# Tuning a nanobody against ribosomal protein eL30

The starting design was a nanobody modelled with its three CDRs against the N-terminus and neighbouring helices of large ribosomal subunit protein eL30 from Desulfurococcaceae.

Target: MSTATVELVKAIQTLGKTGQYKIGFNQSKKLVMLGKAKAAVIAANAPPHVKRDLKYYAKLSNIPVIEFPGTNFELGALIGKPFGVSSMVIIDPGQSNILDLAREVSGNE

Starting nanobody: QLQLVESGGGLVQAGGSMRLSCAASRNVVVNLRGWHRQAPGKQRELVAKILLGSTDYADSVKGRFTISRDNTKNTVYLQMNSLKVEDTAVYYCAAEDLLDDETYWGQGTQVTVSS

The predicted pose of the binder on its target:
Amino acid sequence: MSTATVELVKAIQTLGKTGQYKIGFNQSKKLVMLGKAKAAVIAANAPPHVKRDLKYYAKLSNIPVIEFPGTNFELGALIGKPFGVSSMVIIDPGQSNILDLAREVSGNE
Amino acid sequence: QLQLVESGGGLVQAGGSMRLSCAASRNVVVNLRGWHRQAPGKQRELVAKILLGSTDYADSVKGRFTISRDNTKNTVYLQMNSLKVEDTAVYYCAAEDLLDDETYWGQGTQVTVSS
């Protein structure tokens, strides 16, 4: 099991408890385009157009994209939601190191 | 409190197969789930673990054992194929809370592989 998966799960849970974020494709797109998002998170089973469009806008806004290796319901569960989250954006990481992890992933491209 | 219940153990001949199940009393999607085993006179050792879709196995069981999960039943499985006498042990399931470093254990189920 990769150490990266464990660290990502811990970071998302900590974000949910101590940080600020917004969920949903339209909200995520809006905040990325307005320069208010520090990073985006996309579930593995997000619809193709969600993945394509958010990656595009994130690249234009020079923010990292975290491709979460689980389903939308798993991502939702990590932040304490009883529903699926196909995409979300980070406004304030709080006590989470998620932005550091996000730069490591995006830095390879 | 989170409770884990193993089932599926028993006696099996070498070369045979067995499937263990571990049901959780509530949703544990966010926990690291795993199987450990302890043979008589030996230390408990990790057998397999799963987090989201990521799995890891002890070298001694790679290619023979498969861990999987069914989130709708809050259950993880250990499919054990090509069993060897050396696989004889009490098998314990575990759920680890990654933030609190707390590990919840099942009661254990005996697996005995006869030649």
């Amino acid at each position: 099991m990769s150490t990266a998966t464990v660290e990502l799960v811990k970071a998302i849970q900590t974000l949910g408890k101590t940080g600020q974020y917004k969920i949903g494709f339209n909200q995520s797109k809006k905040l990325v385009m307005l320069g208010k998002a520090k990073a985006a998170v996309i579930a593995a089973n997000a619809p193709p157009h969600v993945k394509r469009d958010l990656k595009y806008y994130a690249k234009l806004s020079n923010i990292p994209v975290i491709e979460f290796p689980g389903t939308n319901f798993e991502l939702g569960a990590l932040i304490g939601k009883p529903f699926g989250v196909s995409s979300m954006v980070i406004i304030d990481p709080g006590q989470s190191n998620i932005l550091d992890l996000a730069r490591e992933v995006s830095g390879n491209e | 409190q989170l409770q884990l219940v193993e089932s599926g153990g028993g006696l099996v001949q070498a070369g045979g197969s067995m499937r263990l199940s571990c049901a959780a009393s509530r949703n544990v999607v966010v926990n690291l789930r795993g199987w450990h085993r302890q043979a008589p006179g030996k230390q408990r050792e990790l057998v397999a673990k799963i987090l989201l879709g990521s799995t890891d196995y002890a070298d001694s069981v790679k290619g023979r054992f498969t861990i999987s999960r069914d989130n709708t039943k809050n259950t993880v499985y250990l499919q054990m194929n090509s069993l060897k006498v050396e696989d004889t042990a009490v098998y314990y399931c575990a759920a680890e809370d990654l933030l609190d470093d707390e590990t919840y254990w099942g009661q254990g189920t005996q697996v005995t592989v006869s030649s």

Numbering is sequential along each chain, and residues belong to the nanobody unless marked as the target's. In CDR2, Leu52 sat against target Val9, Phe68 and Glu74, Leu51 covered the target's N-terminal stretch, and Asp56 hydrogen-bonded to the backbone of target Met1. CDR1's Val30 met target Ala77 and Leu78, while CDR3's Leu98 and Leu99 lay along the target's first helix. Framework Arg69 and Asn71 made polar contacts with target Glu74.

All structures and binding changes here were computed, not measured experimentally.

## Step 1

Thr55Ile in CDR2 plus Leu98Trp in CDR3 was predicted to be strongly deleterious. Thr55 had only grazed target Met1, whereas Leu98 had rested on target Val6, Val9 and Lys10. The variant had no reliable pose, so crowding by the large indole is only a guess.

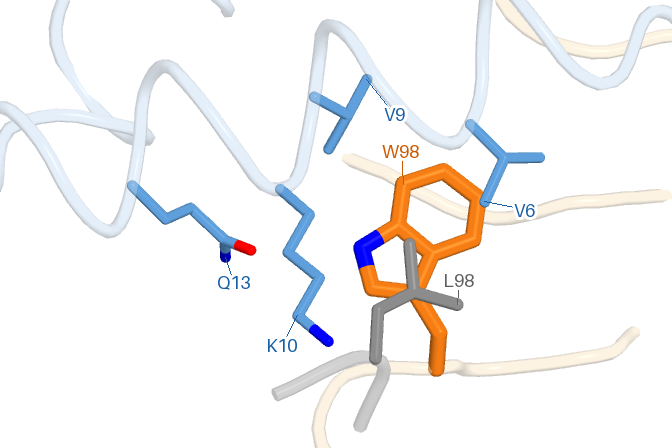
Leu98Trp, with the old side chain gray, the new one orange, and target Val6, Val9, Lys10 and Gln13 blue. Dashes in these pictures mark polar contacts in a single prediction; some don't hold up in repeat predictions, and the text doesn't count them.

## Step 2

Leu52Ala with Leu98Met ranked far lower than the start. Alanine kept target Phe68 but lost target Val9 and Glu74, and methionine also let go of that valine. Thinner hydrophobic packing probably hurt, though neither swap was tested alone.

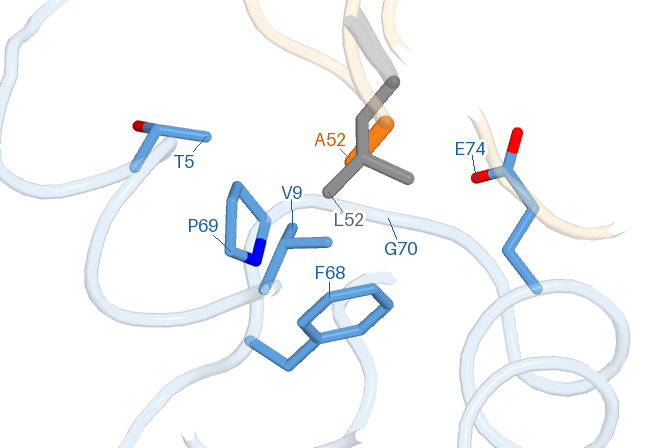
Leu52Ala beside target Val9, Phe68 and Glu74.

## Step 3

For Val29Leu in CDR1 and Ser54Ala in CDR2, the predicted effect was negative. Residue 29 moved from target Glu74 to Phe73, and residue 54 from target Met1 to Thr5. Val30 changed partners too, suggesting a less favourable seating of CDR1.

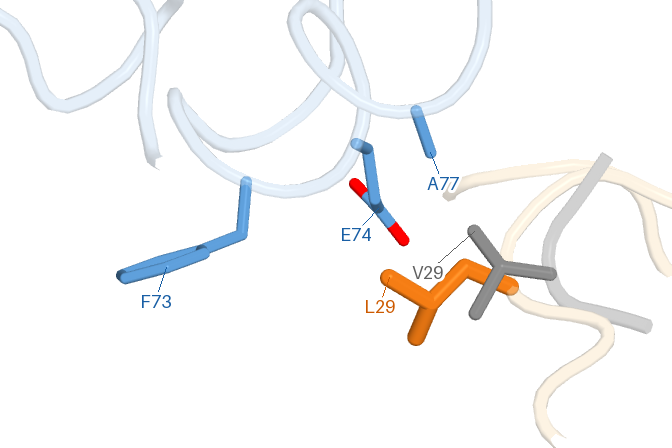
Val29Leu near target Phe73, Glu74 and Ala77.

## Step 4

Leu52Lys and Asp56Ile were predicted to diminish binding sharply. No dependable pose emerged. The pair put a charge into a largely nonpolar site and removed the side chain that hydrogen-bonded to target Met1, both plausible costs.

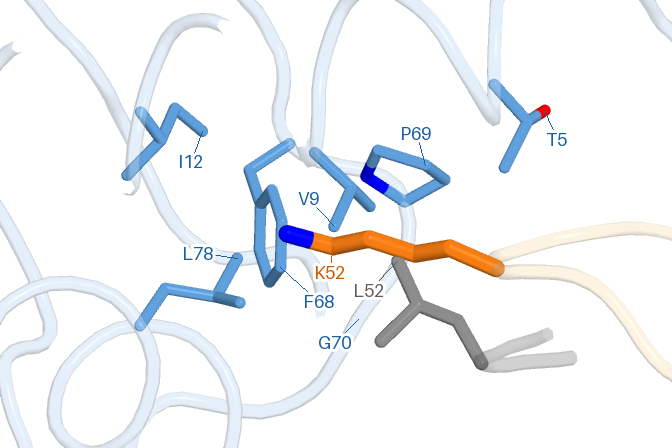
Leu52Lys overlaid on the earlier pose, near target Val9, Ile12 and Phe68.

## Step 5

Val29Phe, Val30Tyr, Leu51Tyr and Asp56Tyr together ranked far lower. All four original residues had touched the target. Aromatic rings may have been too bulky there, but the variant could not be placed with confidence.

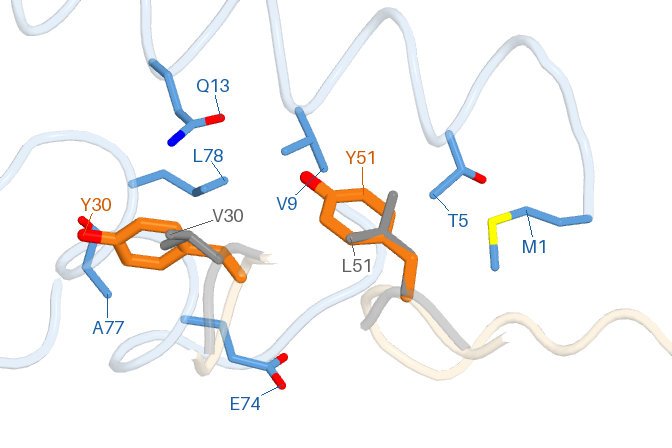
Leu51Tyr and Val30Tyr overlaid on the earlier pose, near target Met1, Thr5, Ala77 and Leu78.

## Step 6

Asn31Ser, Ser54Val, Leu98Met and Thr103Ser were predicted to be beneficial, and this variant became the current lead. Residue 54 left target Met1 for Pro69, a natural nonpolar partner for valine. Met98 kept target Val9, gave up target Val6 and Lys10, and hydrogen-bonded through its backbone to target Gln13. Residues 31 and 103 had no stable contact before or after.

Elsewhere, Leu52 gained target Gly70 and Leu99 gained target Leu78, while Asn71 lost its hydrogen bond. The interface seems to have resettled, and no single swap can take the credit.

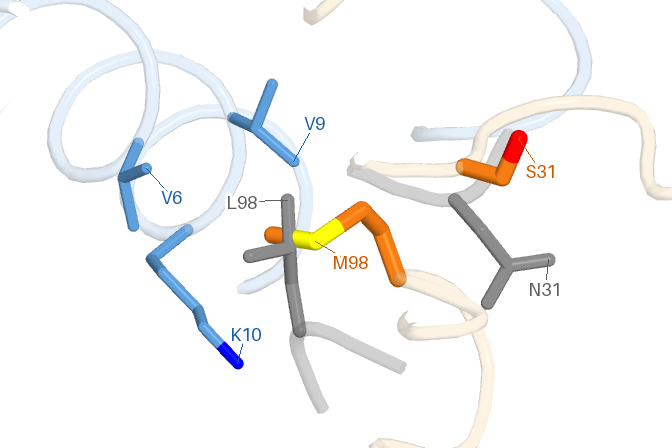
Leu98Met and Asn31Ser near target Val6, Val9 and Lys10, with the old binder overlaid on the new pose.

## Step 7

Val54Ser with Met98Phe ranked lower than the current lead. Serine traded target Pro69 for Met1 and Thr5. Phenylalanine touched more of the first helix, but Leu52 lost target Val9, and the lead's salt bridge from Asp101 to target Lys10 disappeared. Those losses may have outweighed the extra packing.

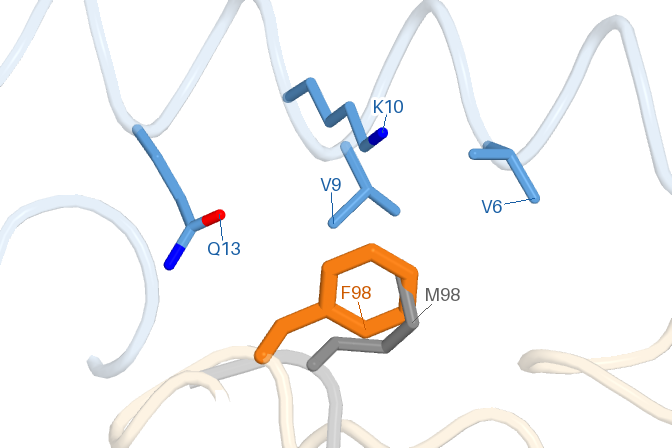
Met98Phe beside target Val6, Val9, Lys10 and Gln13.

## Step 8

The CDR3 swaps Leu99Gly and Asp101Gln had a negative predicted effect. Glycine surrendered leucine's contacts with target Ala77 and Leu78, and neutral glutamine could not keep the salt bridge to target Lys10. Either loss could explain the drop.

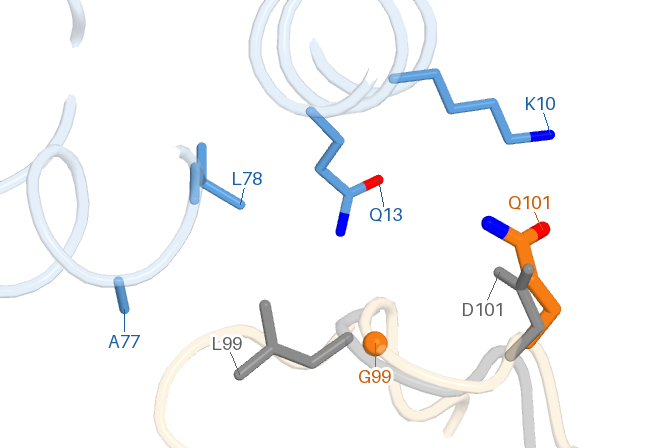
Leu99Gly and Asp101Gln with target Lys10, Gln13, Ala77 and Leu78.

## Step 9

Combining Val29Gln, Leu52Gly, Tyr57Ala and Leu99His was predicted to be highly deleterious. Tyr57 had made no lasting contact, but the others had all supplied nonpolar packing. Losing it may explain why no trustworthy pose was found.

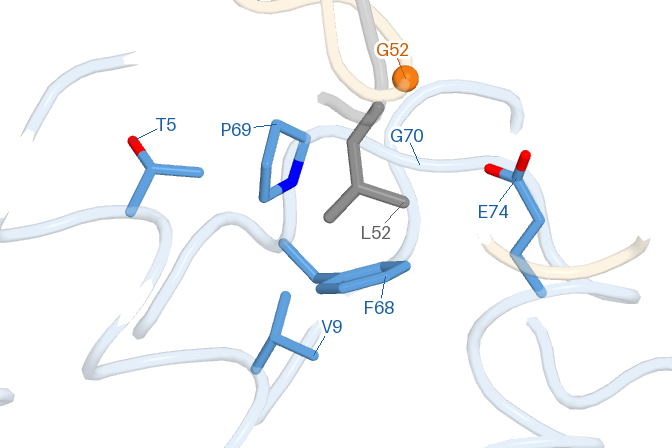
Leu52Gly with target Val9, Phe68, Pro69 and Glu74.

## Step 10

A variant carrying Leu52Asp, Asp56Thr, Leu99Thr and Asp101Thr ranked much lower. Its placement was uncertain. Both leucines turned polar, both interacting carboxylates went, and an aspartate at 52 would probably repel target Glu74.

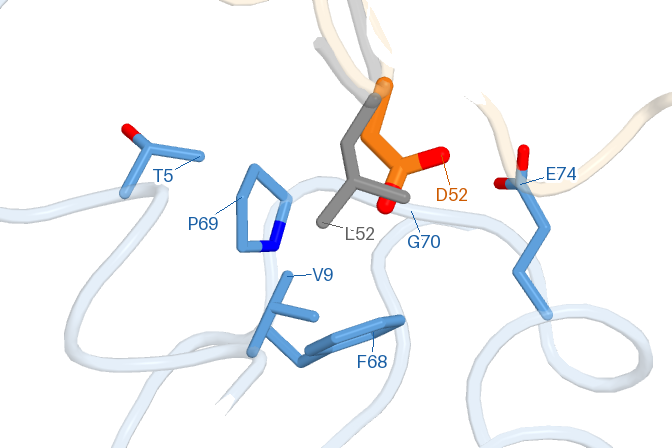
Leu52Asp overlaid on the earlier pose, near target Val9, Phe68 and Glu74.

## Step 11

The predicted effect of Val29Leu, Ser31Pro, Glu96Lys and Met98Ile was strongly negative. Val29 had touched target Ala77, Met98 had met target Val9 and Gln13, and Glu96 had brushed target Lys10. Without a reliable pose, charge repulsion and a proline-distorted CDR1 are only possibilities.

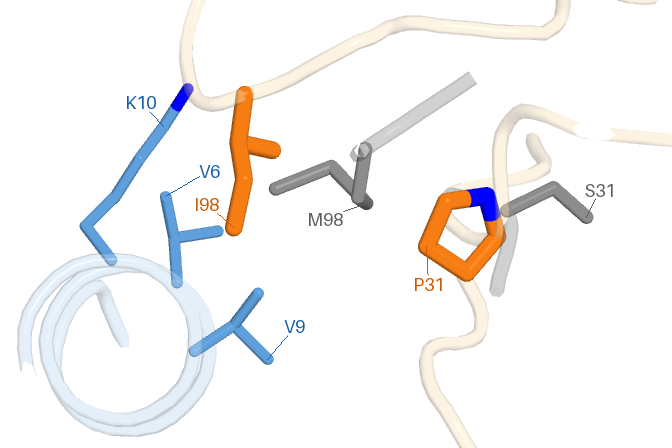
Met98Ile and Ser31Pro overlaid on the earlier pose, near target Val6, Val9 and Lys10.

## Step 12

Ile50Val plus Leu52Gly, both in CDR2, was predicted to diminish binding greatly. The pose was unresolved. Ile50 had no persistent contact, so stripping Leu52 from the patch around target Phe68 is the likelier cause.

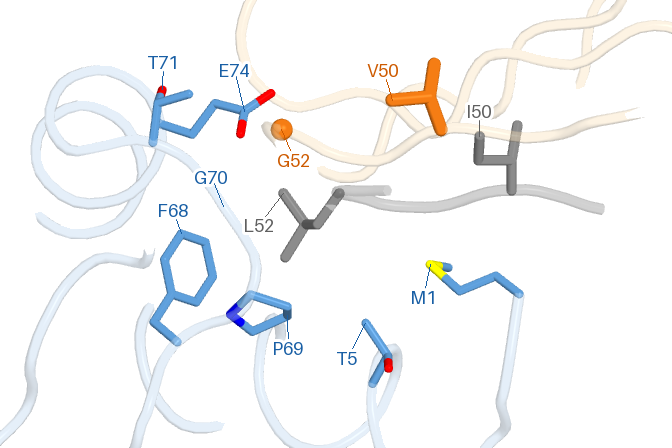
Leu52Gly and Ile50Val with target Phe68, Pro69, Gly70 and Glu74.

## Step 13

Val30Thr and Leu51Ile ranked far below the current lead. Val30 had leaned on target Glu74 and Leu78, and Leu51 on target Met1, Thr5 and Val6. Although both swaps preserved size, no convincing pose remained, suggesting that polarity or branching mattered.

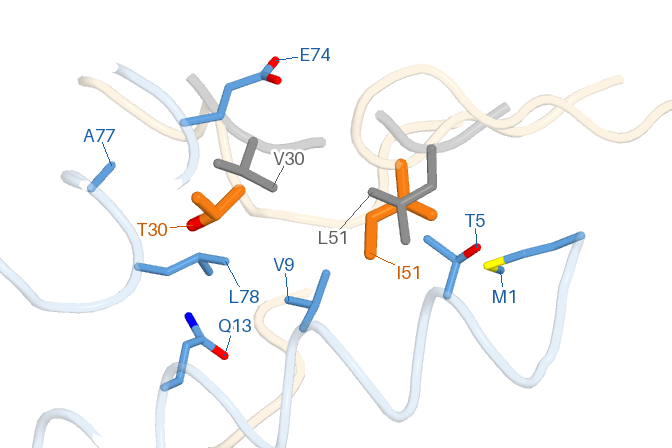
Leu51Ile and Val30Thr with target Met1, Thr5, Glu74 and Leu78.

## Step 14

Ser31Pro with Val54Ser was predicted to be severely deleterious. Proline reached target Val9 and Leu78, and Asn71 regained its hydrogen bond. However, Val30 lost target Glu74 and Leu78, residue 54 lost target Pro69, and Leu52 lost target Gly70. The new contacts were apparently poor replacements.

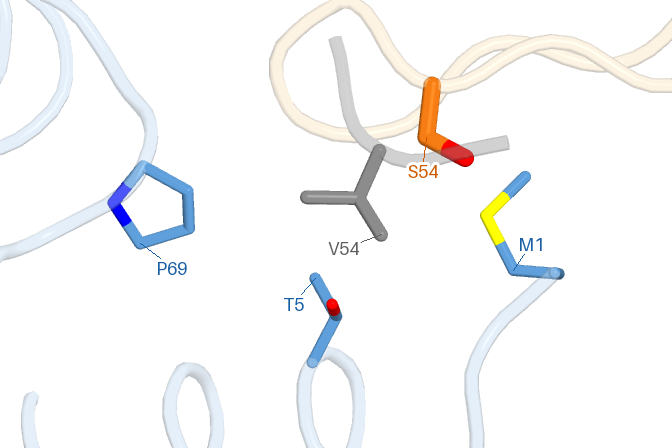
Val54Ser near target Met1, Thr5 and Pro69.

## Step 15

Leu32Ile in CDR1 and Lys49Tyr in CDR2 had a large negative predicted effect. Both positions lost target Met1, and Asp101's salt bridge broke. The altered shapes perhaps fitted poorly around the target's N-terminus.

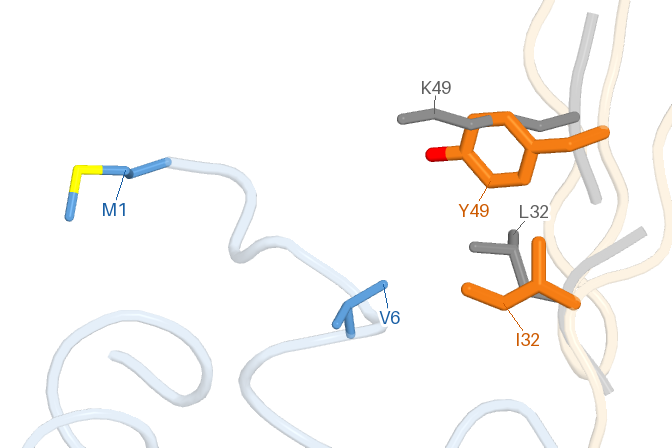
Lys49Tyr and Leu32Ile near target Met1 and Val6.

## Step 16

Lys49Ala and Asp100Thr were predicted to boost binding, and both joined the current lead. Alanine still touched target Met1, while residue 100 in CDR3 had no stable contact in either form. The contacts do not explain this gain.

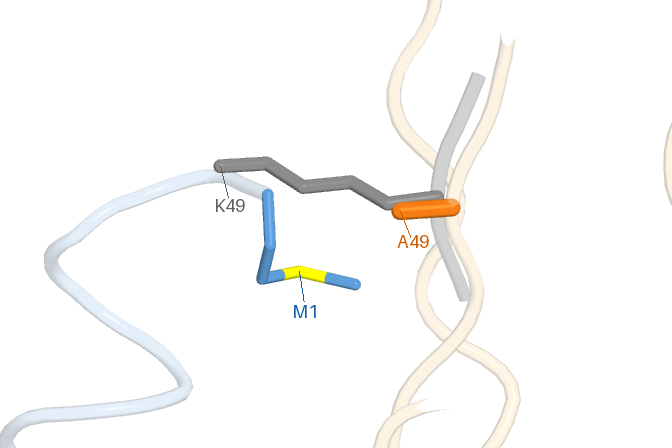
Lys49Ala beside target Met1.

## Step 17

Val30Leu, Leu52Gln, Asp56Asn and Leu99Val ranked far lower. The model found no credible pose. Asp56 had hydrogen-bonded to the backbone of target Met1 and Ser2, where neutral asparagine may be a weaker partner, but three hydrophobic interface residues changed as well.

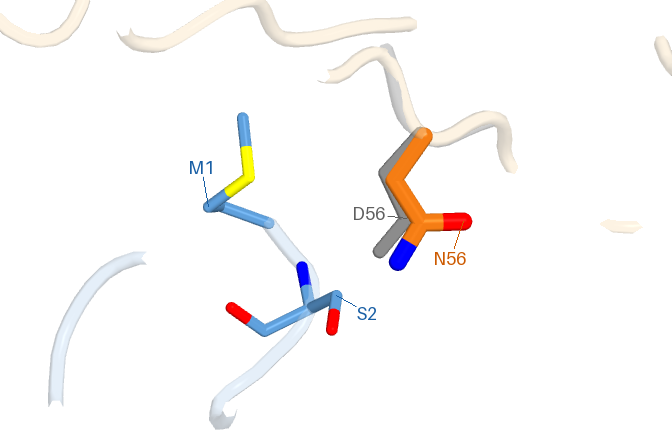
Asp56Asn overlaid on the earlier pose, beside target Met1 and Ser2.

## Step 18

With Leu52Lys and Asp101Ser, the predicted effect was heavily negative. The pose was again uncertain. Likely costs were a charge beside target Val9 and Phe68 and the missing salt bridge to target Lys10.

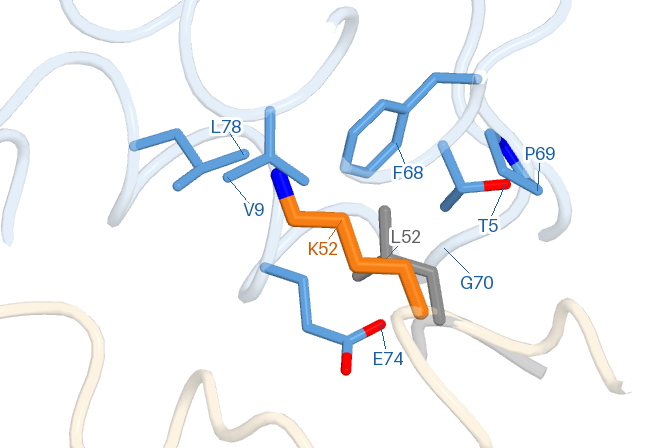
Leu52Lys overlaid on the earlier pose, near target Val9, Phe68 and Glu74.

## Step 19

Val28Leu in CDR1 and Gly53Ala in CDR2 ranked higher and were kept. Residue 28 made no stable contact either way. Residue 53, previously unengaged, formed a backbone-to-backbone hydrogen bond with target Pro69. Alanine may have steadied the turn, though its effect was not isolated.

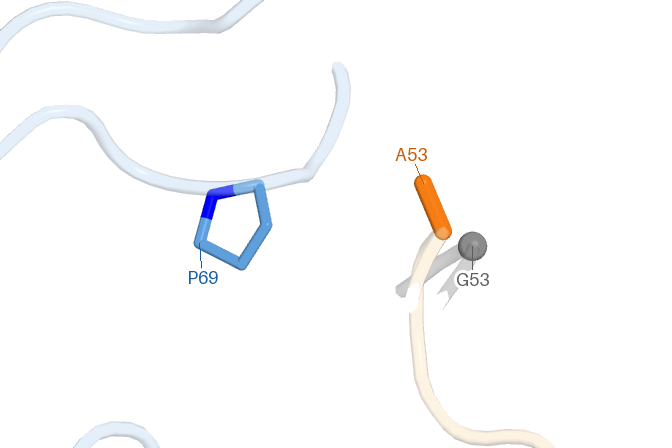
Gly53Ala beside target Pro69.

## The best design and what the target favours

The best design came from step 19: QLQLVESGGGLVQAGGSMRLSCAASRNLVVSLRGWHRQAPGKQRELVAAILLAVTDYADSVKGRFTISRDNTKNTVYLQMNSLKVEDTAVYYCAAEDMLTDESYWGQGTQVTVSS

It carried Val28Leu, Asn31Ser, Lys49Ala, Gly53Ala, Ser54Val, Leu98Met, Asp100Thr and Thr103Ser, ranked far higher than the start, and had a confidently predicted interface.

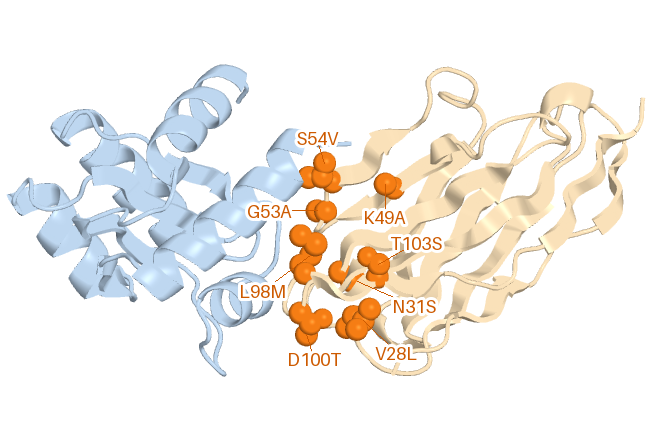
The final complex, with the target pale blue, the binder pale orange and changed side chains as orange spheres.

The predictions favour an aliphatic centre in CDR2: Leu52 against target Phe68 to Gly70 and Glu74, Leu51 on target Thr5 and Val6, and Val54 on target Pro69. Val30 and Leu99 cover target Leu78, and Met98 covers target Val9. Around them, the preferred polar links are Asp56 to the target's N-terminal backbone, Asp101 to target Lys10, and backbone hydrogen bonds from Ala53 and Met98 to target Pro69 and Gln13, respectively. A small side chain suffices at 49.

The predictions argue against small, polar or charged residues at 52, aromatics at 30, 49, 51 or 98, proline at 31, and removing the acids at 56 or 101. Because every step combined swaps, these are patterns across variants rather than proven effects of individual residues.